Review of a minibinder against a Burkholderiales carrier domain

A serine in an Asp-Ser-Leu motif, where carrier domains typically hold their phosphopantetheine arm, marks one end of the site. The target was a carrier domain-containing protein from Burkholderiales, possibly a single domain of it, and the binder was an 86-residue helical miniprotein. All structures and effects were obtained by computation, and none was measured experimentally.

Target sequence: MSTTTFEAVADLLNTKFDVPRENIQLQAELQSLGLDSLMLMEFVFAVEDKFAVRIPEENLDPRQAHLTLADLCRAVDGCQAPGATLAAAA

Starting binder: SSPEKRILERYERFKNFLEREIRALQEMIEEIKNDPDMDPETKEEMIRDAEEEIEKVKRLEEEVYERFKERLEEVGLEEELEEELQ

The predicted pose of the binder on its target:
């Protein structure tokens, strides 16, 4: 997981969704950020716009997965397909 | 792709996500009903809680529809103004 991804996501949460920076940690669950379900989906769409990715809906089910920011960042990194390139090279 | 198409696509994804959540809650209710080892009073409480959550998600579906409808109207109004200035 890239620290660049987390820093960009944290900046987005802080500047556009008014989440205090001290609450933005890798282990934080998305539902603990003080955003209602509508704002959480708006946040996910903003992340998709920023990284030019589409996050699969199964990674966005907060009821079953209790997603953390680390999980979200991992999903973003996977969608940019650097792992697929490494696997092909091996 | 047009701004309207992107807004509609995101509405569909958000709506589908919420409907999937409702189905998962309904499946959980059925699992609770069919659990032979669970105390009947505990079953009723858990089912009631899950049904209340379903109602919250249905109310959110209505709010999502209104929010995305407003965005669609904002894009349409901006485009109409630009056409009249030509």
């Amino acid at each position: 997981m890239s620290t660049t991804t987390f820093e960009a996501v944290a900046d987005l949460l802080n500047t556009k969704f008014d989440v205090p920076r001290e609450n933005i940690q890798l282990q934080a669950e998305l539902q603990s950020l003080g955003l209602d379900s509508l704002m959480l989906m708006e946040f996910v769409f903003a992340v998709e716009d920023k990284f030019a990715v589409r996050i699969p809906e199964e990674n966005l089910d907060p009821r079953q997965a209790h997603l953390t920011l680390a999980d979200l960042c991992r999903a973003v990194d996977g969608c940019q397909a650097p792992g697929a390139t490494l696997a092909a090279a091996a | 792709s047009s701004p309207e198409k992107r807004i509609l696509e995101r509405y569909e994804r958000f709506k589908n996500f919420l409907e999937r959540e409702i189905r998962a809650l309904q499946e959980m209710i059925e699992e609770i009903k069919n659990d032979p080892d669970m105390d009947p009073e505990t079953k009723e409480e858990m089912i009631r809680d899950a049904e209340e959550e379903i109602e919250k998600v249905k109310r959110l579906e209505e709010e999502v529809y209104e929010r995305f409808k407003e965005r669609l109207e904002e894009v349409g109004l901006e485009e109409e103004l630009e056409e009249e200035l030509q």

From that serine, Ser37, a target helix presented hydrophobic Leu38, Met41 and Phe45 and acidic Glu42, Glu48 and Asp49, with Arg54, Pro62 and Arg63 in a loop alongside. Two binder helices lay across this surface. Every substitution was made in the binder, on the best design so far, called the incumbent.

Round 1. Arginine 13 to methionine and phenylalanine 14 to tyrosine came out behind in the prediction. The variant could not be placed reliably on the target. In the starting design, Arg13 had formed a salt bridge with target Glu48 and a hydrogen bond to the Ile55 backbone, while Phe14 rested on target Leu38, Met41 and Phe45. Losing the charge or bringing a hydroxyl to that hydrophobic patch could have been responsible.

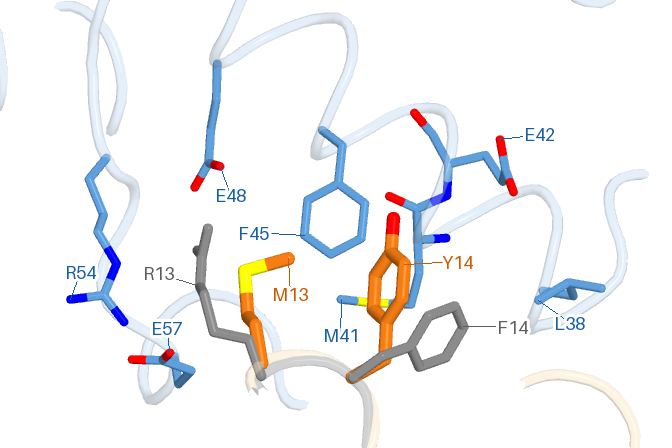
Arginine 13 to methionine and phenylalanine 14 to tyrosine, laid onto the earlier pose near target Met41, Phe45 and Glu48, with old side chains gray, new ones orange and target residues blue. These views use one predicted model apiece and draw its polar contacts as dashes; the discussion ignores those that don't recur across predictions.

Round 2. Arginine 13 to tyrosine, leucine 60 to asparagine and valine 64 to tryptophan were together predicted to be deleterious. No dependable binding mode emerged. Tyrosine could not keep the salt bridge to target Glu48, asparagine shortened a side chain that had touched target Ser37, and tryptophan added bulk where valine had grazed target Leu38.

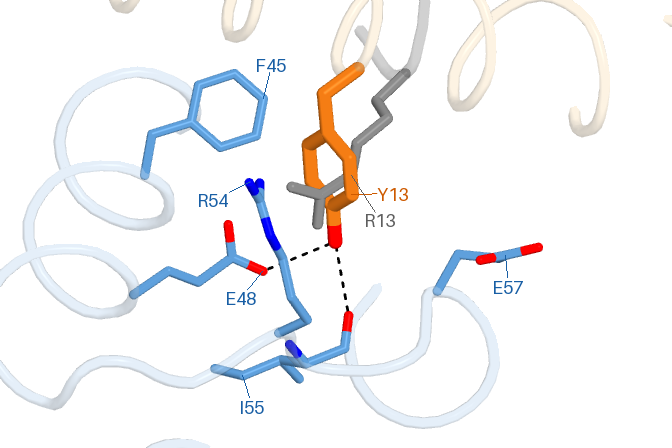
Arginine 13 to tyrosine, with target Phe45, Glu48 and Arg54.

Round 3. With arginine 10 to serine, phenylalanine 14 to alanine and phenylalanine 17 to tyrosine, the modelled interface deteriorated. Its geometry became uncertain. Arg10 had covered target Phe45 and paired with Asp49, and Phe17 had lain against target Met41 and the loop around Pro62. Shrinking positions 10 and 14 probably stripped too much cover from the target's hydrophobic face.

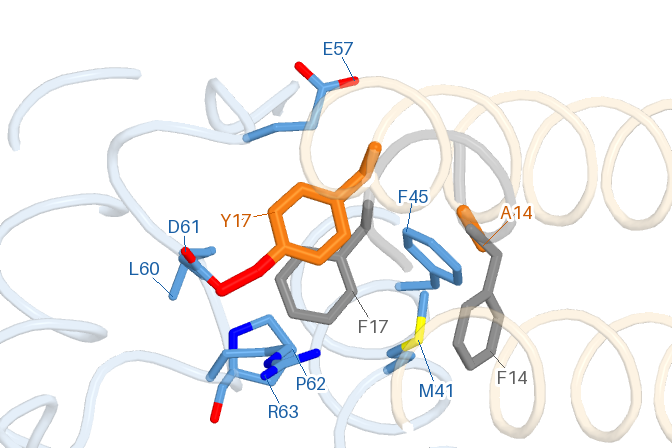
Phenylalanine 17 to tyrosine and phenylalanine 14 to alanine, with target Met41, Phe45 and Pro62.

Round 4. Phenylalanine 14 to methionine and arginine 20 to alanine gave a large predicted gain. Met14 kept target Leu38 and Met41 and exchanged Phe45 for Glu42. Ala20 settled against target Pro62, whereas arginine had only brushed Glu57. Elsewhere, binder Arg6 gained a salt bridge to target Asp49, and binder Arg13 reached Phe45. A flexible methionine and a smaller residue facing the loop may have let the helix seat better. Both were carried forward.

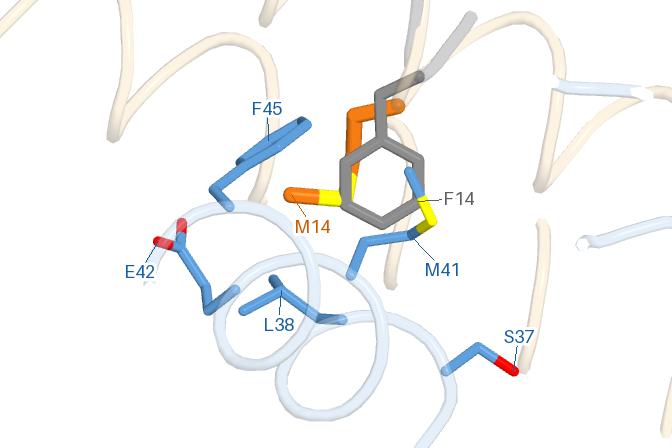
Phenylalanine 14 to methionine, with target Leu38, Met41, Glu42 and Phe45.

Round 5. Glutamate 63 to glutamine and arginine 67 to glycine decreased predicted affinity. Both original side chains had leaned on target Leu38 from the second helix. Gln63 hardly reached it and Gly67 made no lasting contact, so the leucine was probably left more exposed. Glycine may also have loosened the helix.

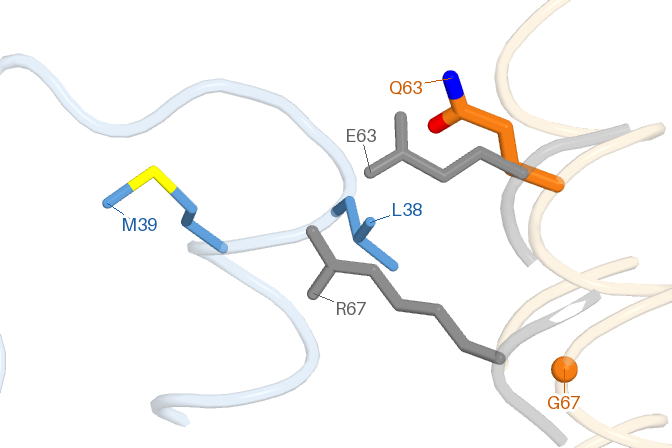
Arginine 67 to glycine and glutamate 63 to glutamine, with target Leu38 and Met39.

Round 6. Arginine 6 to histidine and glutamate 63 to phenylalanine came out far behind in the prediction. The complex had no trustworthy arrangement. Histidine, shorter and mostly uncharged, was a poor prospect for the salt bridge to target Asp49, and a rigid ring may not have fitted where Glu63 had met target Leu38.

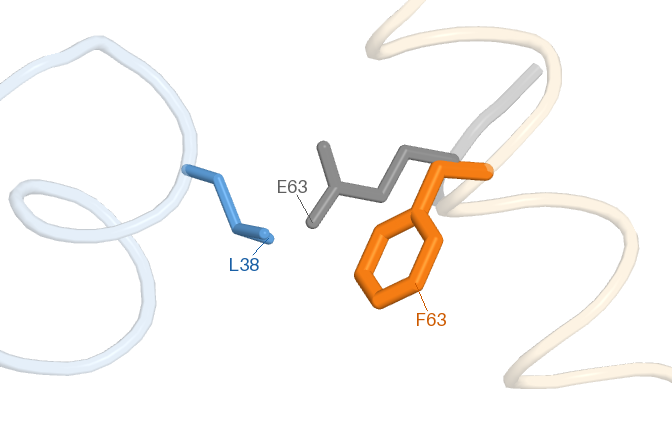
Glutamate 63 to phenylalanine, with target Leu38.

Round 7. Arginine 13 to leucine, alanine 20 to serine and glutamate 21 to glutamine produced a large predicted loss. The binder's position was unresolved. In the incumbent, Arg13 bridged to target Glu48 and Glu57, which leucine could not do. The other substitutions altered residues touching target Pro62, including Glu21, which also hydrogen-bonded to target Ser37.

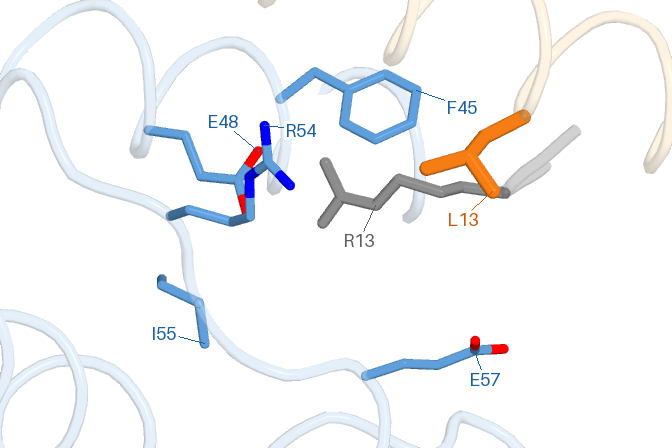
Arginine 13 to leucine, with target Phe45, Glu48, Arg54 and Glu57.

Round 8. Glutamate 9 to aspartate and arginine 23 to glutamate were predicted to be neutral. The shorter acid still paired with target Arg54, and position 23 stayed clear of the target. Binder Met14, Glu27 and Glu63 lost their respective contacts with target Glu42, Arg63 and Leu38 at no evident net cost. The incumbent was retained.

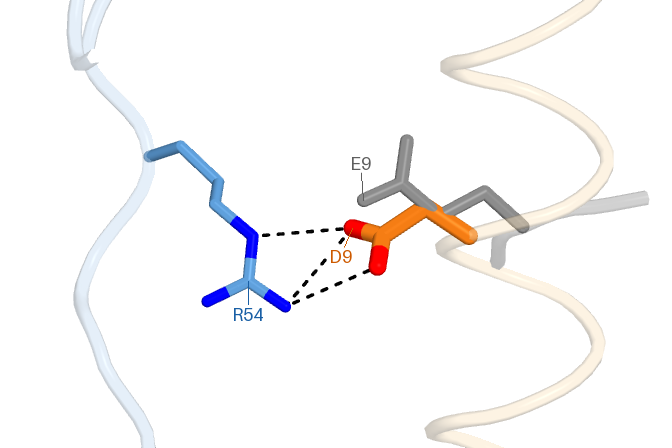
Glutamate 9 to aspartate, with target Arg54.

Round 9. After arginine 13 to glutamine, leucine 60 to phenylalanine and valine 64 to alanine, predicted affinity decreased sharply. No credible complex was obtained. Glutamine remained polar but lacked the charge that had engaged target Glu48 and Glu57. The other substitutions reshaped the surface facing target Leu38, so the cause could not be isolated.

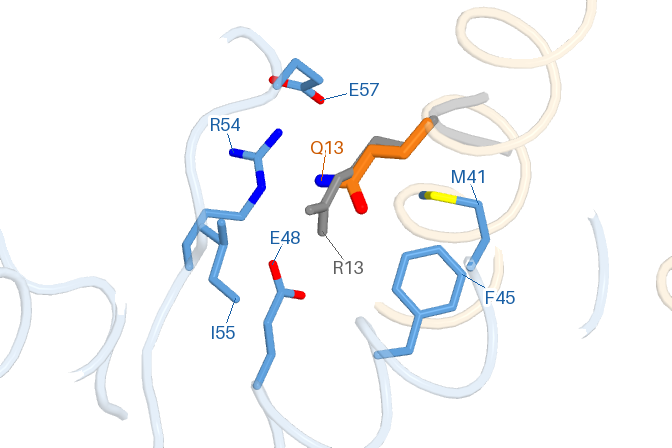
Arginine 13 to glutamine, laid onto the earlier pose, with target Phe45, Glu48 and Glu57.

Round 10. Methionine 14 to isoleucine and glutamate 27 to tyrosine were predicted to be strongly deleterious. The binder could not be docked with confidence. Isoleucine branches near the backbone and may have been unable to follow methionine's path among target Leu38, Met41 and Glu42. Tyrosine also removed the acid that had paired with target Arg63.

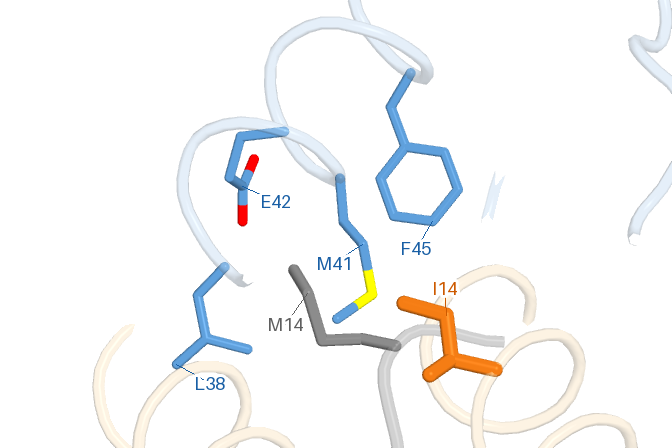
Methionine 14 to isoleucine, with target Leu38, Met41 and Glu42.

Round 11. With arginine 10 to asparagine and lysine 15 to methionine, the modelled interface deteriorated badly. Its arrangement was left in doubt. Lys15 had made no stable contact, which cast suspicion on position 10. Arginine had lain across target Phe45 and bridged to Glu48 and Asp49, and asparagine was probably too short to span the ring and reach an acid.

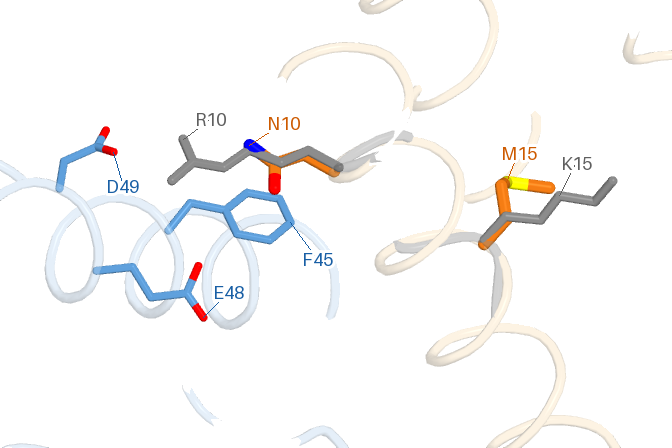
Arginine 10 to asparagine and lysine 15 to methionine, laid onto the earlier pose, with target Phe45, Glu48 and Asp49.

Round 12. Phenylalanine 17 to isoleucine, glutamate 63 to proline and arginine 67 to glutamine brought a large predicted loss. No reliable placement was found. The Phe17 ring had spanned target Ser37, Met41 and Pro62, a space isoleucine would likely fill less well. Proline could also have distorted the second helix where Glu63 and Arg67 had covered target Leu38.

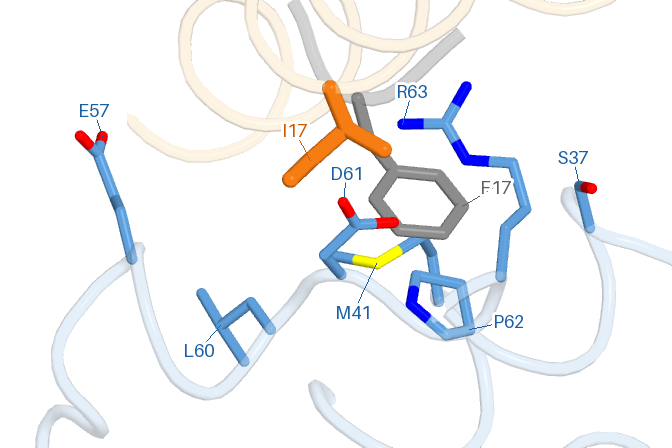
Phenylalanine 17 to isoleucine, with target Ser37, Met41 and Pro62.

Round 13. Arginine 13 to lysine, glutamate 21 to lysine and arginine 67 to serine fell far behind in the prediction. The binding mode was indeterminate. Lys13 kept the charge but not the flat guanidinium group, which may have suited target Phe45, Arg54 and the neighbouring acids. Charge reversal beside target Ser37 and a shorter side chain near target Leu38 were also plausible causes.

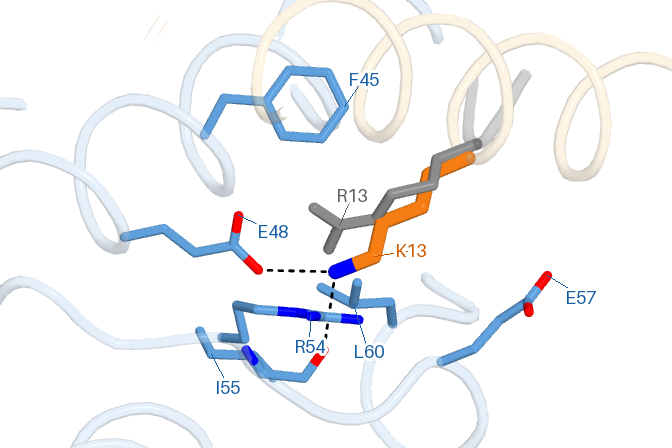
Arginine 13 to lysine, with target Phe45, Glu48, Arg54 and Glu57.

Round 14. Arginine 6 to lysine, methionine 14 to phenylalanine and glutamate 27 to aspartate decreased predicted affinity. Lys6 preserved the salt bridge to target Asp49, and Phe14 regained target Phe45 at the expense of Glu42. Asp27 lost the pairing with target Arg63, which now lay near the like charge of binder Arg23. The result was consistent with a preference for methionine at 14, without isolating it.

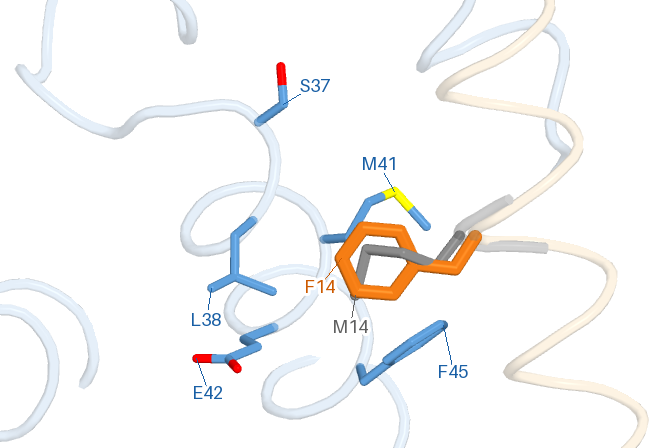
Methionine 14 to phenylalanine, with target Leu38, Met41, Glu42 and Phe45.

Round 15. Arginine 10 to isoleucine and glutamate 21 to proline were predicted to be severely deleterious. The variant found no convincing position on the target. Isoleucine offered nothing polar to target Glu48 or Asp49. Proline removed the side chain that had hydrogen-bonded to target Ser37 and probably disturbed the first helix.

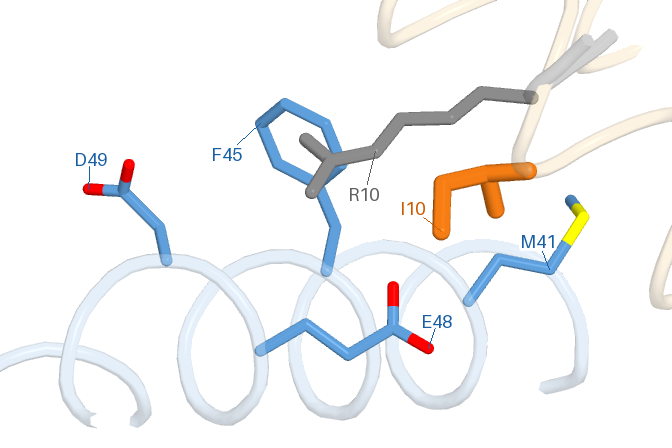
Arginine 10 to isoleucine, with target Phe45, Glu48 and Asp49.

Round 16. Arginine 10 to glutamine and arginine 71 to lysine gave a predicted loss. Gln10 stayed on target Phe45 and traded arginine's salt bridges for a hydrogen bond to Asp49, while Lys71 failed to keep the salt bridge to target Glu42. Binder Phe68 gained contact with Phe45, but Ala20 and Glu21 left target Pro62, and the bond to Ser37 disappeared. Either substitution could have contributed.

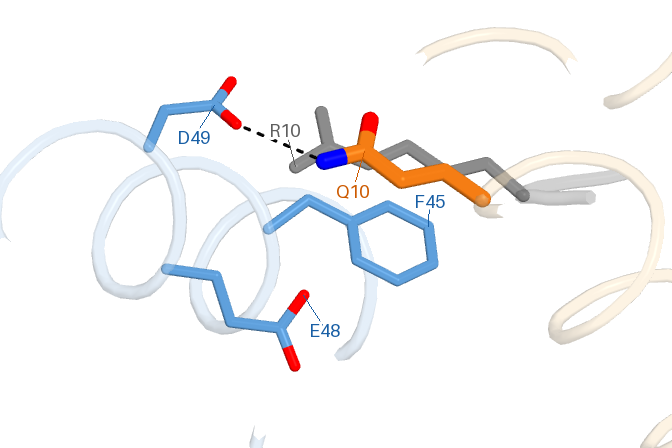
Arginine 10 to glutamine, with target Phe45, Glu48 and Asp49.

Round 17. With arginine 6 to lysine, arginine 10 to glutamine and valine 64 to alanine, the modelled interface improved greatly. Lys6 held the salt bridge to target Asp49, Gln10 hydrogen-bonded to the same acid while covering Phe45, and Ala64, like valine, only grazed target Leu38. Binder Phe17 gained target Arg63 and binder Phe68 gained Phe45, although Ala20 and Glu21 left Pro62 and Glu27 lost its salt bridge. Smaller side chains may have let the helices settle closer, but the contacts did not fully explain the gain. Each substitution had appeared in a losing variant, so none could be credited alone. The retention of Arg71 did suggest that its replacement had hurt round 16. All three were carried forward.

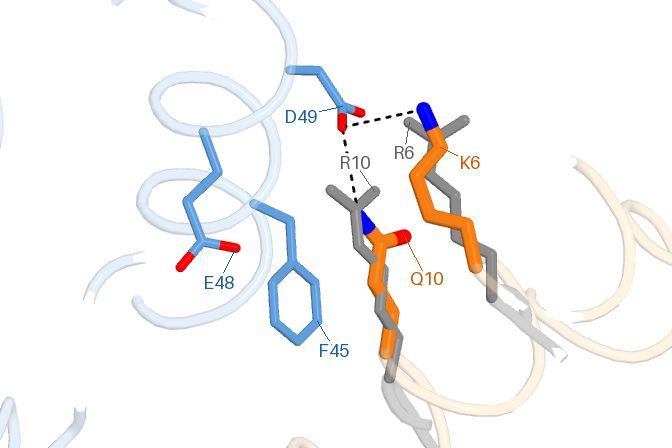
Arginine 10 to glutamine and arginine 6 to lysine, with target Phe45, Glu48 and Asp49.

Round 18. Glutamate 53 to lysine and leucine 60 to glutamine left predicted affinity essentially unchanged. Position 53 did not engage the target in either form. Gln60 kept target Asp36 and Leu38, lost Ser37 and added a hydrogen bond to the Leu38 backbone, apparently an even exchange. The incumbent stood.

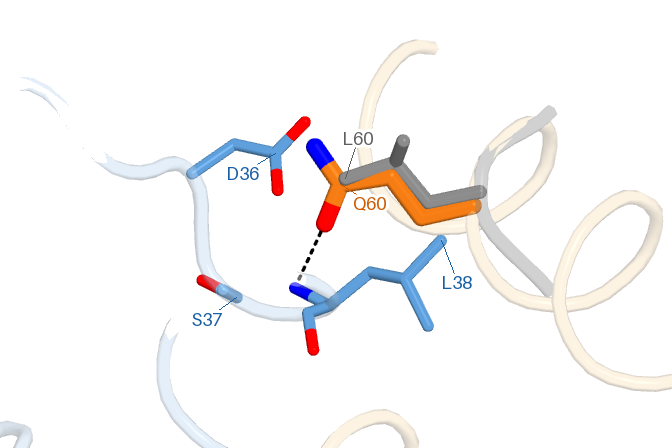
Leucine 60 to glutamine, with target Asp36, Ser37 and Leu38.

The best design came from round 17. It differed from the start at Lys6, Gln10, Met14, Ala20 and Ala64, came out far ahead of it in the prediction, and had a confidently modelled interface.

Final binder: SSPEKKILEQYERMKNFLEAEIRALQEMIEEIKNDPDMDPETKEEMIRDAEEEIEKVKRLEEEAYERFKERLEEVGLEEELEEELQ

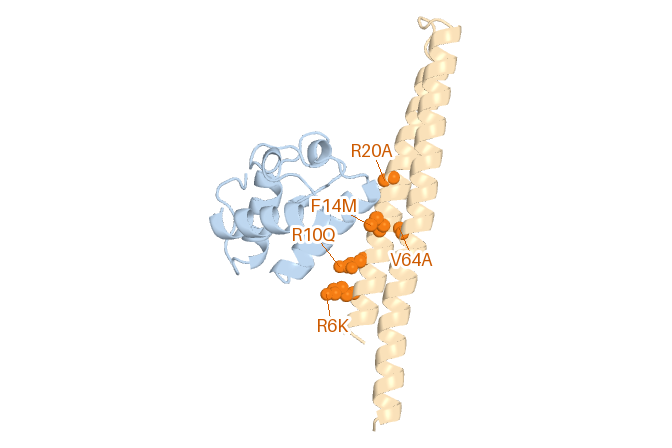
The final complex, with the target pale blue, the binder pale orange and side chains that differ from the start as orange spheres.

The predictions favored a hydrophobic centre with polar partners around it. Binder Met14 covered target Leu38, Met41, Glu42 and Phe45, and binder Phe17 spanned target Met41 and the Pro62 loop, with a small alanine nearby at 20. Binder Phe68 added cover on Phe45, as Leu60 and Glu63 did on Leu38. The target's acids were best met by arginines at binder positions 13 and 71, for Glu48 and Glu42, and by a basic residue at 6 and a long polar one at 10, for Asp49. Acids at binder positions 9 and 21 suited target Arg54 and Ser37, and aspartate at 9 and glutamine at 60 were tolerated.

The predictions disfavored every variant that replaced binder Arg13 or Phe17, put a short or branched residue at 10 or 14, or introduced proline or glycine into the helices. Because substitutions always came in groups, these preferences remained inferences about individual positions.